The target was an HPt domain-containing protein from Bacteroidota.

Target sequence: MSEEKLYDLEQLNAIAAGNDDFVTKMVNMFLEMTPALVDRIEAGLQTQDWAEVRSAAHKMKPSVDMMGIKSLHDVVRGIEGNAKTESNLEQIPDLYFKLTDTLEKVYEQLRSR

Starting binder sequence: SLEGLSEEEKAELLEKRRKRRKLNKVMRKFKKLLEEFLKKRIASGKDAGKMKKLYEKYKDFINEPDDPLPTQ

Structure prediction before any mutation:
Amino acid sequence: MSEEKLYDLEQLNAIAAGNDDFVTKMVNMFLEMTPALVDRIEAGLQTQDWAEVRSAAHKMKPSVDMMGIKSLHDVVRGIEGNAKTESNLEQIPDLYFKLTDTLEKVYEQLRSR
Amino acid sequence: SLEGLSEEEKAELLEKRRKRRKLNKVMRKFKKLLEEFLKKRIASGKDAGKMKKLYEKYKDFINEPDDPLPTQ
């Protein structure tokens, strides 16, 4: 079954300006950094530490944007915003699930490219 | 403070601090990598504007303190 590509390296390629080593290293750093950020969001959710959830979601924004994962743009900002204002907190678990489900697919696609 | 916390609450706090330390190490590695590429780009005379913009988005995050945990 073919899958829709969930990421887009056009922005990263433009930043790299032909430097393939830069692209490779940025993708590798995304694959290392993003699970650590997800772990922090999860830990914050488990302890209702909304400052921790906000901080980790905030840090995730540049990486999700750089990798062109458009389906996560509003997801990450939703987690950050709801944690910041401590409003609509019941929505964060669903946003977190969407985040992790999408990221797992992105990791698979990036590793197989 | 850790005083007055149940053993479960202590474990959760320490796990969050451990995960924060892990992320901070990765972010410092990322900072160094971006700085190296940015310096090379500037030294070569090539346009560094987009790479500078990327670095600026990460700069404030990279400076987060490791953590205030007691010495173990």

All structures and effects on binding described here were computed predictions, not laboratory measurements.

## Mutant 1

The starting binder, the initial reference, received p.Lys16Pro/p.Arg20Tyr/p.Tyr58Leu. Its Lys16 had bonded with target Thr47 and Asp49, Arg20 had paired with target Glu52 beside Arg40, and Tyr58 had touched target Pro62 and hydrogen-bonded to Ser63.

When modeled, the mutations appeared to impair binding severely. No reliable pose emerged. Proline may have disrupted the first helix, and leucine could not supply tyrosine's side-chain hydrogen bonds.

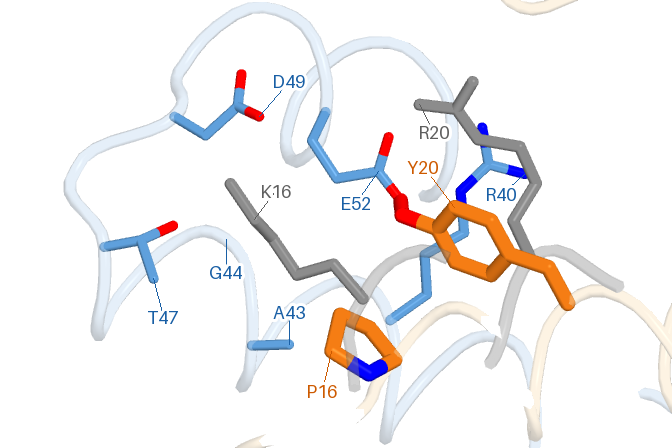
Mutations p.Arg20Tyr/p.Lys16Pro near target Arg40, Thr47, Asp49 and Glu52, with old side chains gray, new ones orange and target residues blue. These views use one predicted model apiece and draw its polar contacts as dashes; some don't hold up in repeat predictions, and the text doesn't count them.

## Mutant 2

The mutations p.Phe37Leu/p.Leu54Thr replaced a ring lying against target Asp21, Phe22 and Lys25, and a second-helix leucine touching target Ile15 and Met66.

Predicted affinity was far lower than the reference's. The binder could not be placed with confidence, perhaps because shrinking both residues removed too much nonpolar surface.

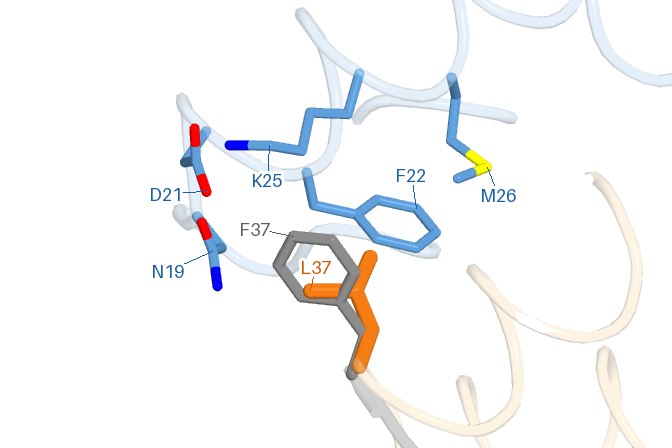
Mutation p.Phe37Leu, superimposed on the reference pose, near target Asp21, Phe22 and Lys25.

## Mutant 3

In p.Lys16Tyr/p.Arg20His/p.Lys22Arg, the original Lys16 and Arg20 had formed salt bridges with target Asp49 and Glu52, while binder Lys22 had grazed target Asp39.

Computed binding showed no clear change. Tyr16 met target Glu52, His20 rested on target Arg40, and Arg22 formed a salt bridge with target Asp39. These contacts may have offset those lost.

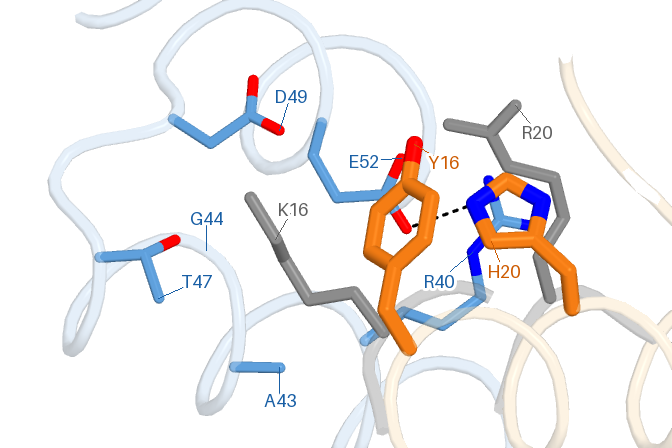
Mutations p.Lys16Tyr/p.Arg20His near target Arg40, Thr47, Asp49 and Glu52.

## Mutant 4

Before p.Ala11Glu/p.Lys29Ala/p.Leu33Glu, binder Ala11 had no stable contact, Lys29 touched target Met29 and paired with Glu32, and binder Leu33 lay against target Lys25, Met26 and Met29.

Expected affinity decreased sharply. The pose shifted, and Ala29 lost the salt bridge. Binder Glu33 paired with target Lys25, but this probably did not repay the cost of placing a charge against methionines.

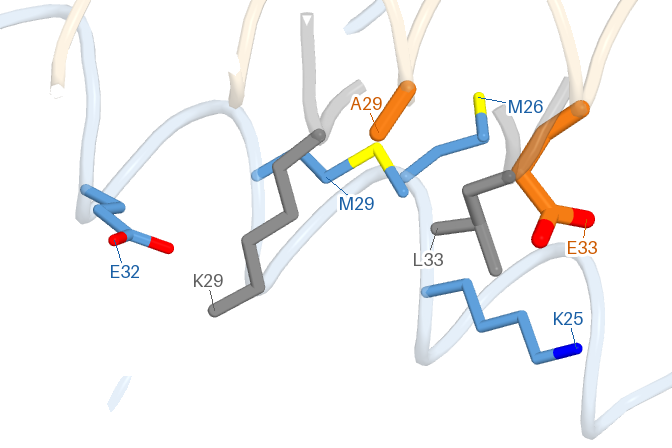
Mutations p.Leu33Glu/p.Lys29Ala near target Lys25, Met26, Met29 and Glu32.

## Mutant 5

The pair p.Leu23Ile/p.Glu64Phe altered a leucine touching target Ala36, Leu37 and Arg40, and a loop glutamate that formed salt bridges with target Arg40 and Lys59.

In the model, the pair enhanced binding, and this mutant became the reference. Ile23 met target Met33 and Ala36, and Phe64 lay against target His58 and Lys59. The binder shifted, losing contacts with target Asp39, Thr47 and Asp49 while its Val26, Phe30 and Leu33 gained target Met29, Met66 and Phe22, respectively. Broader hydrophobic packing may explain the gain, which could not be assigned to either mutation alone.

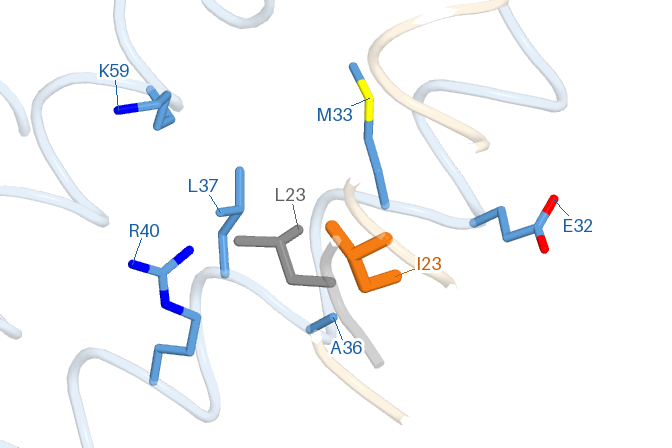
Mutation p.Leu23Ile near target Met33, Ala36, Leu37 and Arg40.

## Mutant 6

Next came p.Arg20Trp/p.Ile23Leu/p.Lys39Leu. Binder Arg20 had paired with target Glu52 close to the like-charged Arg40, binder Ile23 had touched target Met33 and Ala36, and binder Lys39 had lacked a stable contact.

Predicted affinity was higher, making this mutant the reference. Trp20 lay against target Arg40 and Glu52, the restored Leu23 additionally reached target Leu37 and Arg40, and binder Leu39 stayed unengaged. Fuller packing and relief of charge repulsion were plausible contributors, but neither was isolated.

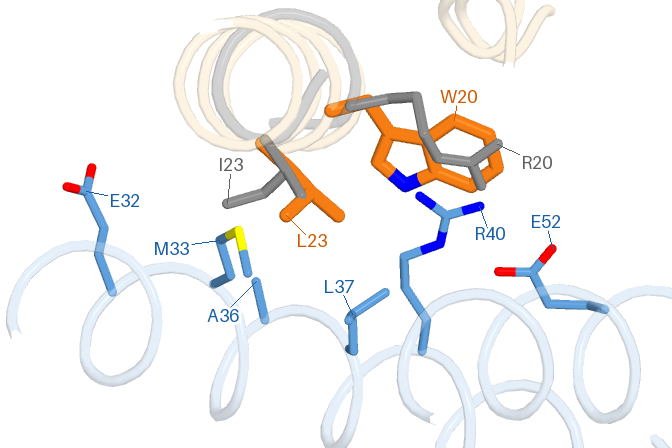
Mutations p.Ile23Leu/p.Arg20Trp near target Met33, Leu37, Arg40 and Glu52.

## Mutant 7

In p.Lys22His/p.Leu34Ile/p.Leu54Asp, the original Lys22 had grazed target Glu32, Leu34 had touched target Met26 and Met66, and Leu54 had covered target Gln11 and Ile15.

Computed binding moved downward. His22 hydrogen-bonded to target Glu32, and Ile34 kept both methionine contacts and added target Phe22, but binder Asp54 scarcely reached its neighbors. A short, charged residue beside target Ile15 was the likeliest liability.

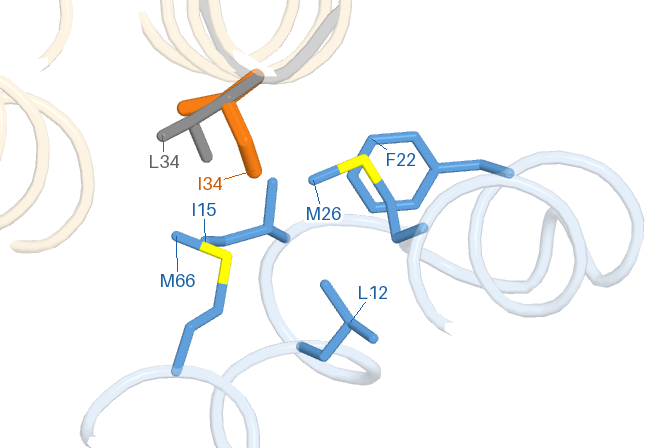
Mutation p.Leu34Ile near target Phe22, Met26 and Met66.

## Mutant 8

The set p.Leu34Glu/p.Leu54Phe/p.Phe64Met changed the binder leucines facing target Met26 and Met66, and Gln11 and Ile15, along with the ring against target His58 and Lys59.

Expected affinity was roughly maintained. Binder Glu34 and Phe54 retained their predecessors' partners, while Met64 kept only target Lys59. The contacts did not explain why a charge beside methionines was tolerated, although the larger Phe54 may have compensated.

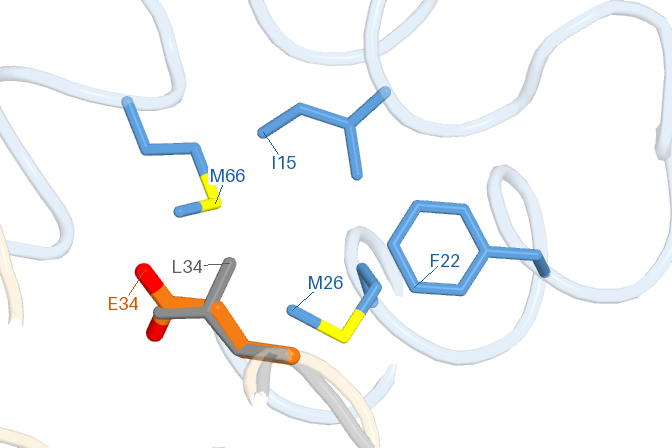
Mutation p.Leu34Glu near target Ile15, Phe22, Met26 and Met66.

## Mutant 9

Before p.Leu14Lys/p.Phe64Glu, binder Leu14 had no lasting contact, and Phe64 rested on target His58 and Lys59.

The modeled mutations appeared to leave binding essentially unaffected. Binder Lys14 remained unengaged, while Glu64 hydrogen-bonded to target His58, suggesting that this polar site could accept a hydrogen bond in place of ring packing.

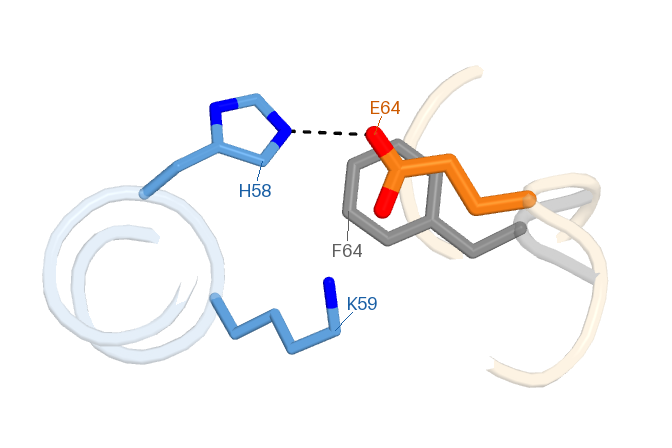
Mutation p.Phe64Glu beside target His58 and Lys59.

## Mutant 10

The pair p.Leu23Val/p.Met27Val replaced a leucine contacting target Met33, Ala36, Leu37 and Arg40, and a methionine spanning target Met33 and Lys59.

Predicted affinity was lower than the reference's. Val23 reached only target Ala36, and Val27 only target Met33. Valine was probably too short to fill this region, and its branching is also less favorable in helices.

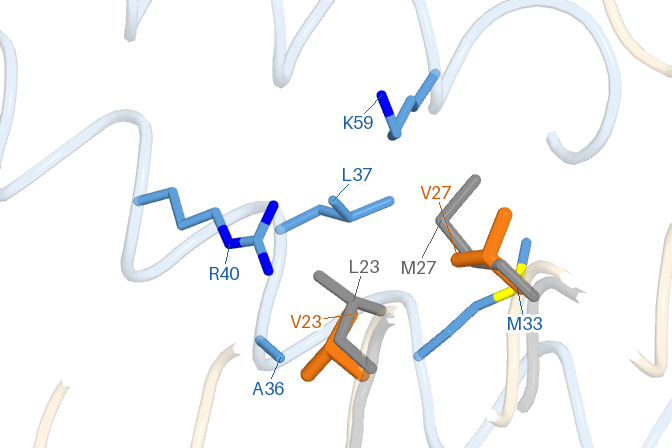
Mutations p.Leu23Val/p.Met27Val near target Met33, Ala36, Leu37 and Lys59.

## Mutant 11

In p.Val26Ala/p.Leu34Glu, the original valine had touched target Met29, Glu32 and Met33, and the leucine target Met26 and Met66.

Computed binding fell steeply, and no dependable pose was found. Because binder Glu34 had been tolerated in mutant 8, the loss may have reflected the smaller Ala26, the absence of Phe54, or the combined weakening of neighboring hydrophobic contacts.

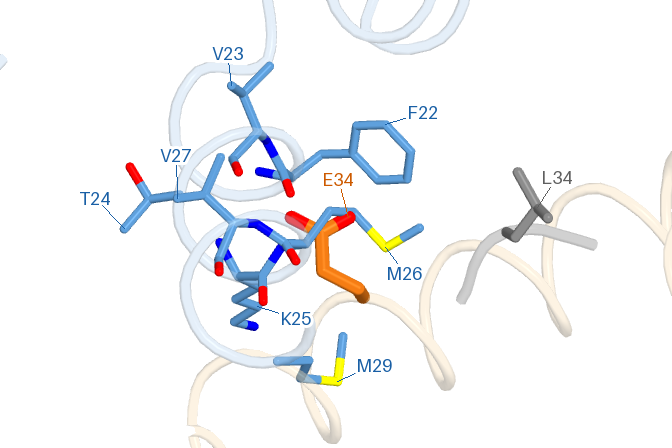
Mutation p.Leu34Glu, superimposed on the reference pose, near target Phe22, Met26 and Met29.

## Mutant 12

The mutations p.Trp20Arg/p.Gly49Lys changed the ring against target Arg40 and Glu52, and a second-helix glycine without a stable contact.

Expected affinity held about level. Binder Arg20 regained its salt bridge with target Glu52, perhaps balancing repulsion from target Arg40, and binder Lys49 found no partner. Tryptophan alone therefore seemed unlikely to explain the gain in mutant 6.

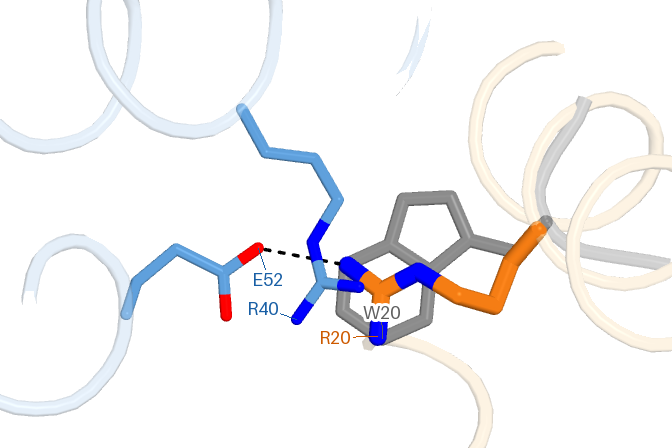
Mutation p.Trp20Arg beside target Arg40 and Glu52.

## Mutant 13

Before p.Met27Gln/p.Leu33Ile/p.Phe37Leu, the methionine touched target Met33 and Lys59, the leucine target Phe22, Lys25 and Met26, and the phenylalanine target Ala16, Asn19 and Phe22.

Modeling indicated impaired binding. Gln27 lost target Lys59, Ile33 lost target Lys25, and Leu37 met only target Ile15 and Phe22. Several small packing losses along the first helix probably added up.

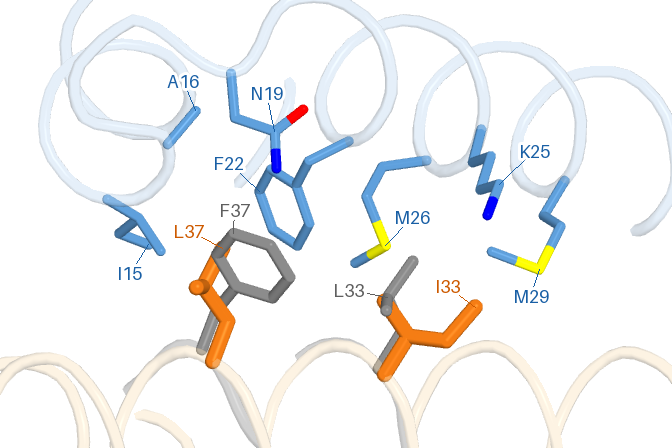
Mutations p.Leu33Ile/p.Phe37Leu near target Ile15, Phe22, Lys25 and Met26.

## Mutant 14

The pair p.Trp20Val/p.Phe64Tyr altered the binder rings lying against target Arg40 and Glu52, and against target His58 and Lys59.

Predicted affinity was similar to the reference's. Binder Tyr64 preserved the loop's contacts, while Val20 made no lasting contact, again suggesting that the tryptophan was dispensable.

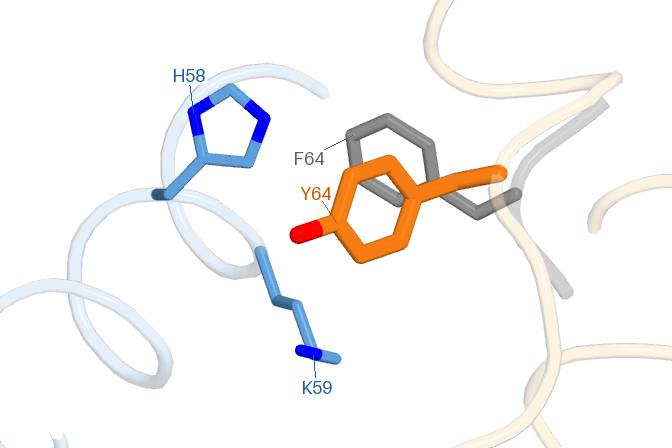
Mutation p.Phe64Tyr beside target His58 and Lys59.

## Mutant 15

In p.Val26Leu/p.Lys29Leu, the original valine had contacted target Met29, Glu32 and Met33, whereas the lysine had only brushed target Met29.

Computed binding moved in neither direction. Leu26 kept target Glu32 and Met33, binder Leu29 remained marginal, and binder Lys22 gained a salt bridge with target Glu32. The added hydrophobic bulk apparently found little more to cover.

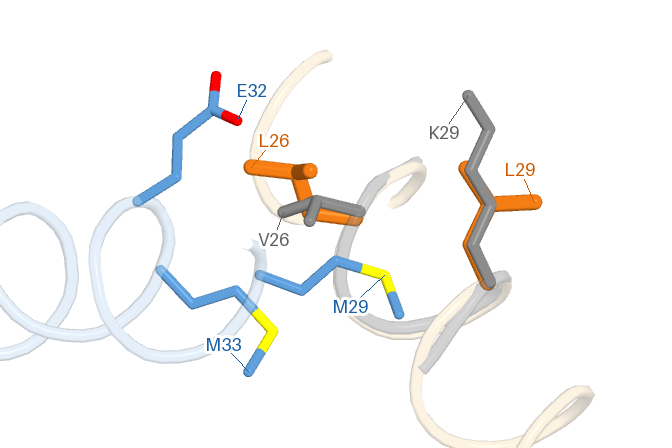
Mutations p.Val26Leu/p.Lys29Leu near target Met29, Glu32 and Met33.

## Mutant 16

The mutations p.Leu14Glu/p.Lys40Met changed first-helix residues that had no persistent contact with the target.

Expected affinity was approximately maintained. Neither replacement engaged the target, which probably explained the tolerance of altered charge.

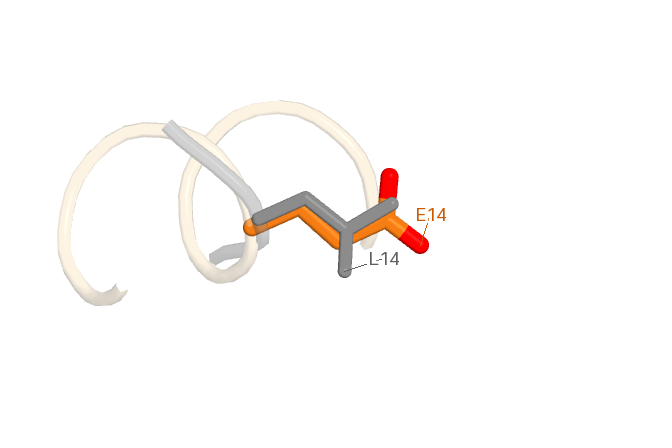
Mutation p.Leu14Glu, with no target residue near enough to draw.

## Mutant 17

Before p.Leu23Pro/p.Arg41Lys/p.Lys57Ile, binder Leu23 sat against target Met33, Ala36, Leu37 and Arg40. Binder Arg41 touched target Ile15 and Ala17 and hydrogen-bonded to the Ala14 backbone, while binder Lys57 grazed target Gln11.

The model indicated greatly impaired binding. Pro23 retained only target Ala36, Lys41 only target Ala17, and binder Ile57 had no stable partner. Helix distortion by proline, reduced packing and the lost hydrogen bond could all have contributed.

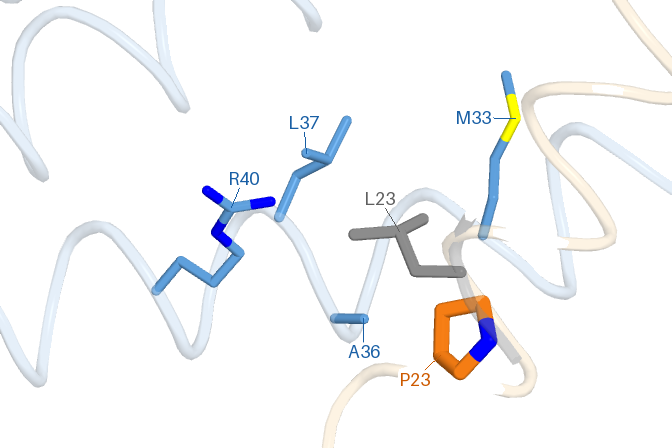
Mutation p.Leu23Pro near target Met33, Ala36, Leu37 and Arg40.

## What the predictions favored

The best design was mutant 6: SLEGLSEEEKAELLEKRRKWRKLNKVMRKFKKLLEEFLLKRIASGKDAGKMKKLYEKYKDFINFPDDPLPTQ

It differed from the starting binder by p.Arg20Trp/p.Lys39Leu/p.Glu64Phe and was predicted to bind far better, with a confidently modeled interface. No single mutation could be credited: mutants that reverted position 20 or 64 fared about as well, and position 39 was never changed alone.

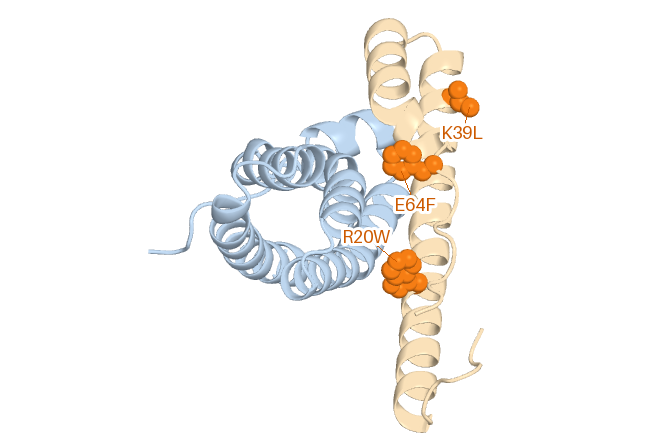
The final complex, with the target pale blue, the binder pale orange, and side chains differing from the start as orange spheres.

The predictions favored a continuous hydrophobic helical face against the target's methionine-rich surface. Binder Leu23, Val26, Met27, Phe30, Leu33, Leu34 and Phe37 covered a patch including target Phe22, Met26, Met29, Met33 and Met66. Since mutations came in groups, individual preferences remained inferences: leucine at binder positions 23 and 33, valine or leucine at 26, a long nonpolar chain at 27, and an aromatic ring at 37. Binder Phe30 was central but never varied.

Beside this face, binder Leu38, Met51 and Leu54 surrounded target Ile15, with phenylalanine also accepted at 54. Binder Arg41 and Tyr58 added hydrogen bonds to the target's Ala14 backbone and Gln11, respectively. Binder positions 20 and 64 accepted aromatic, aliphatic or charged residues.

The predictions disfavored combinations that put proline in the first helix, shortened the hydrophobic face's side chains, or placed glutamate at binder position 33 or a small polar residue at 54. Glutamate at 34 was tolerated in one combination but not another, leaving leucine the safer choice.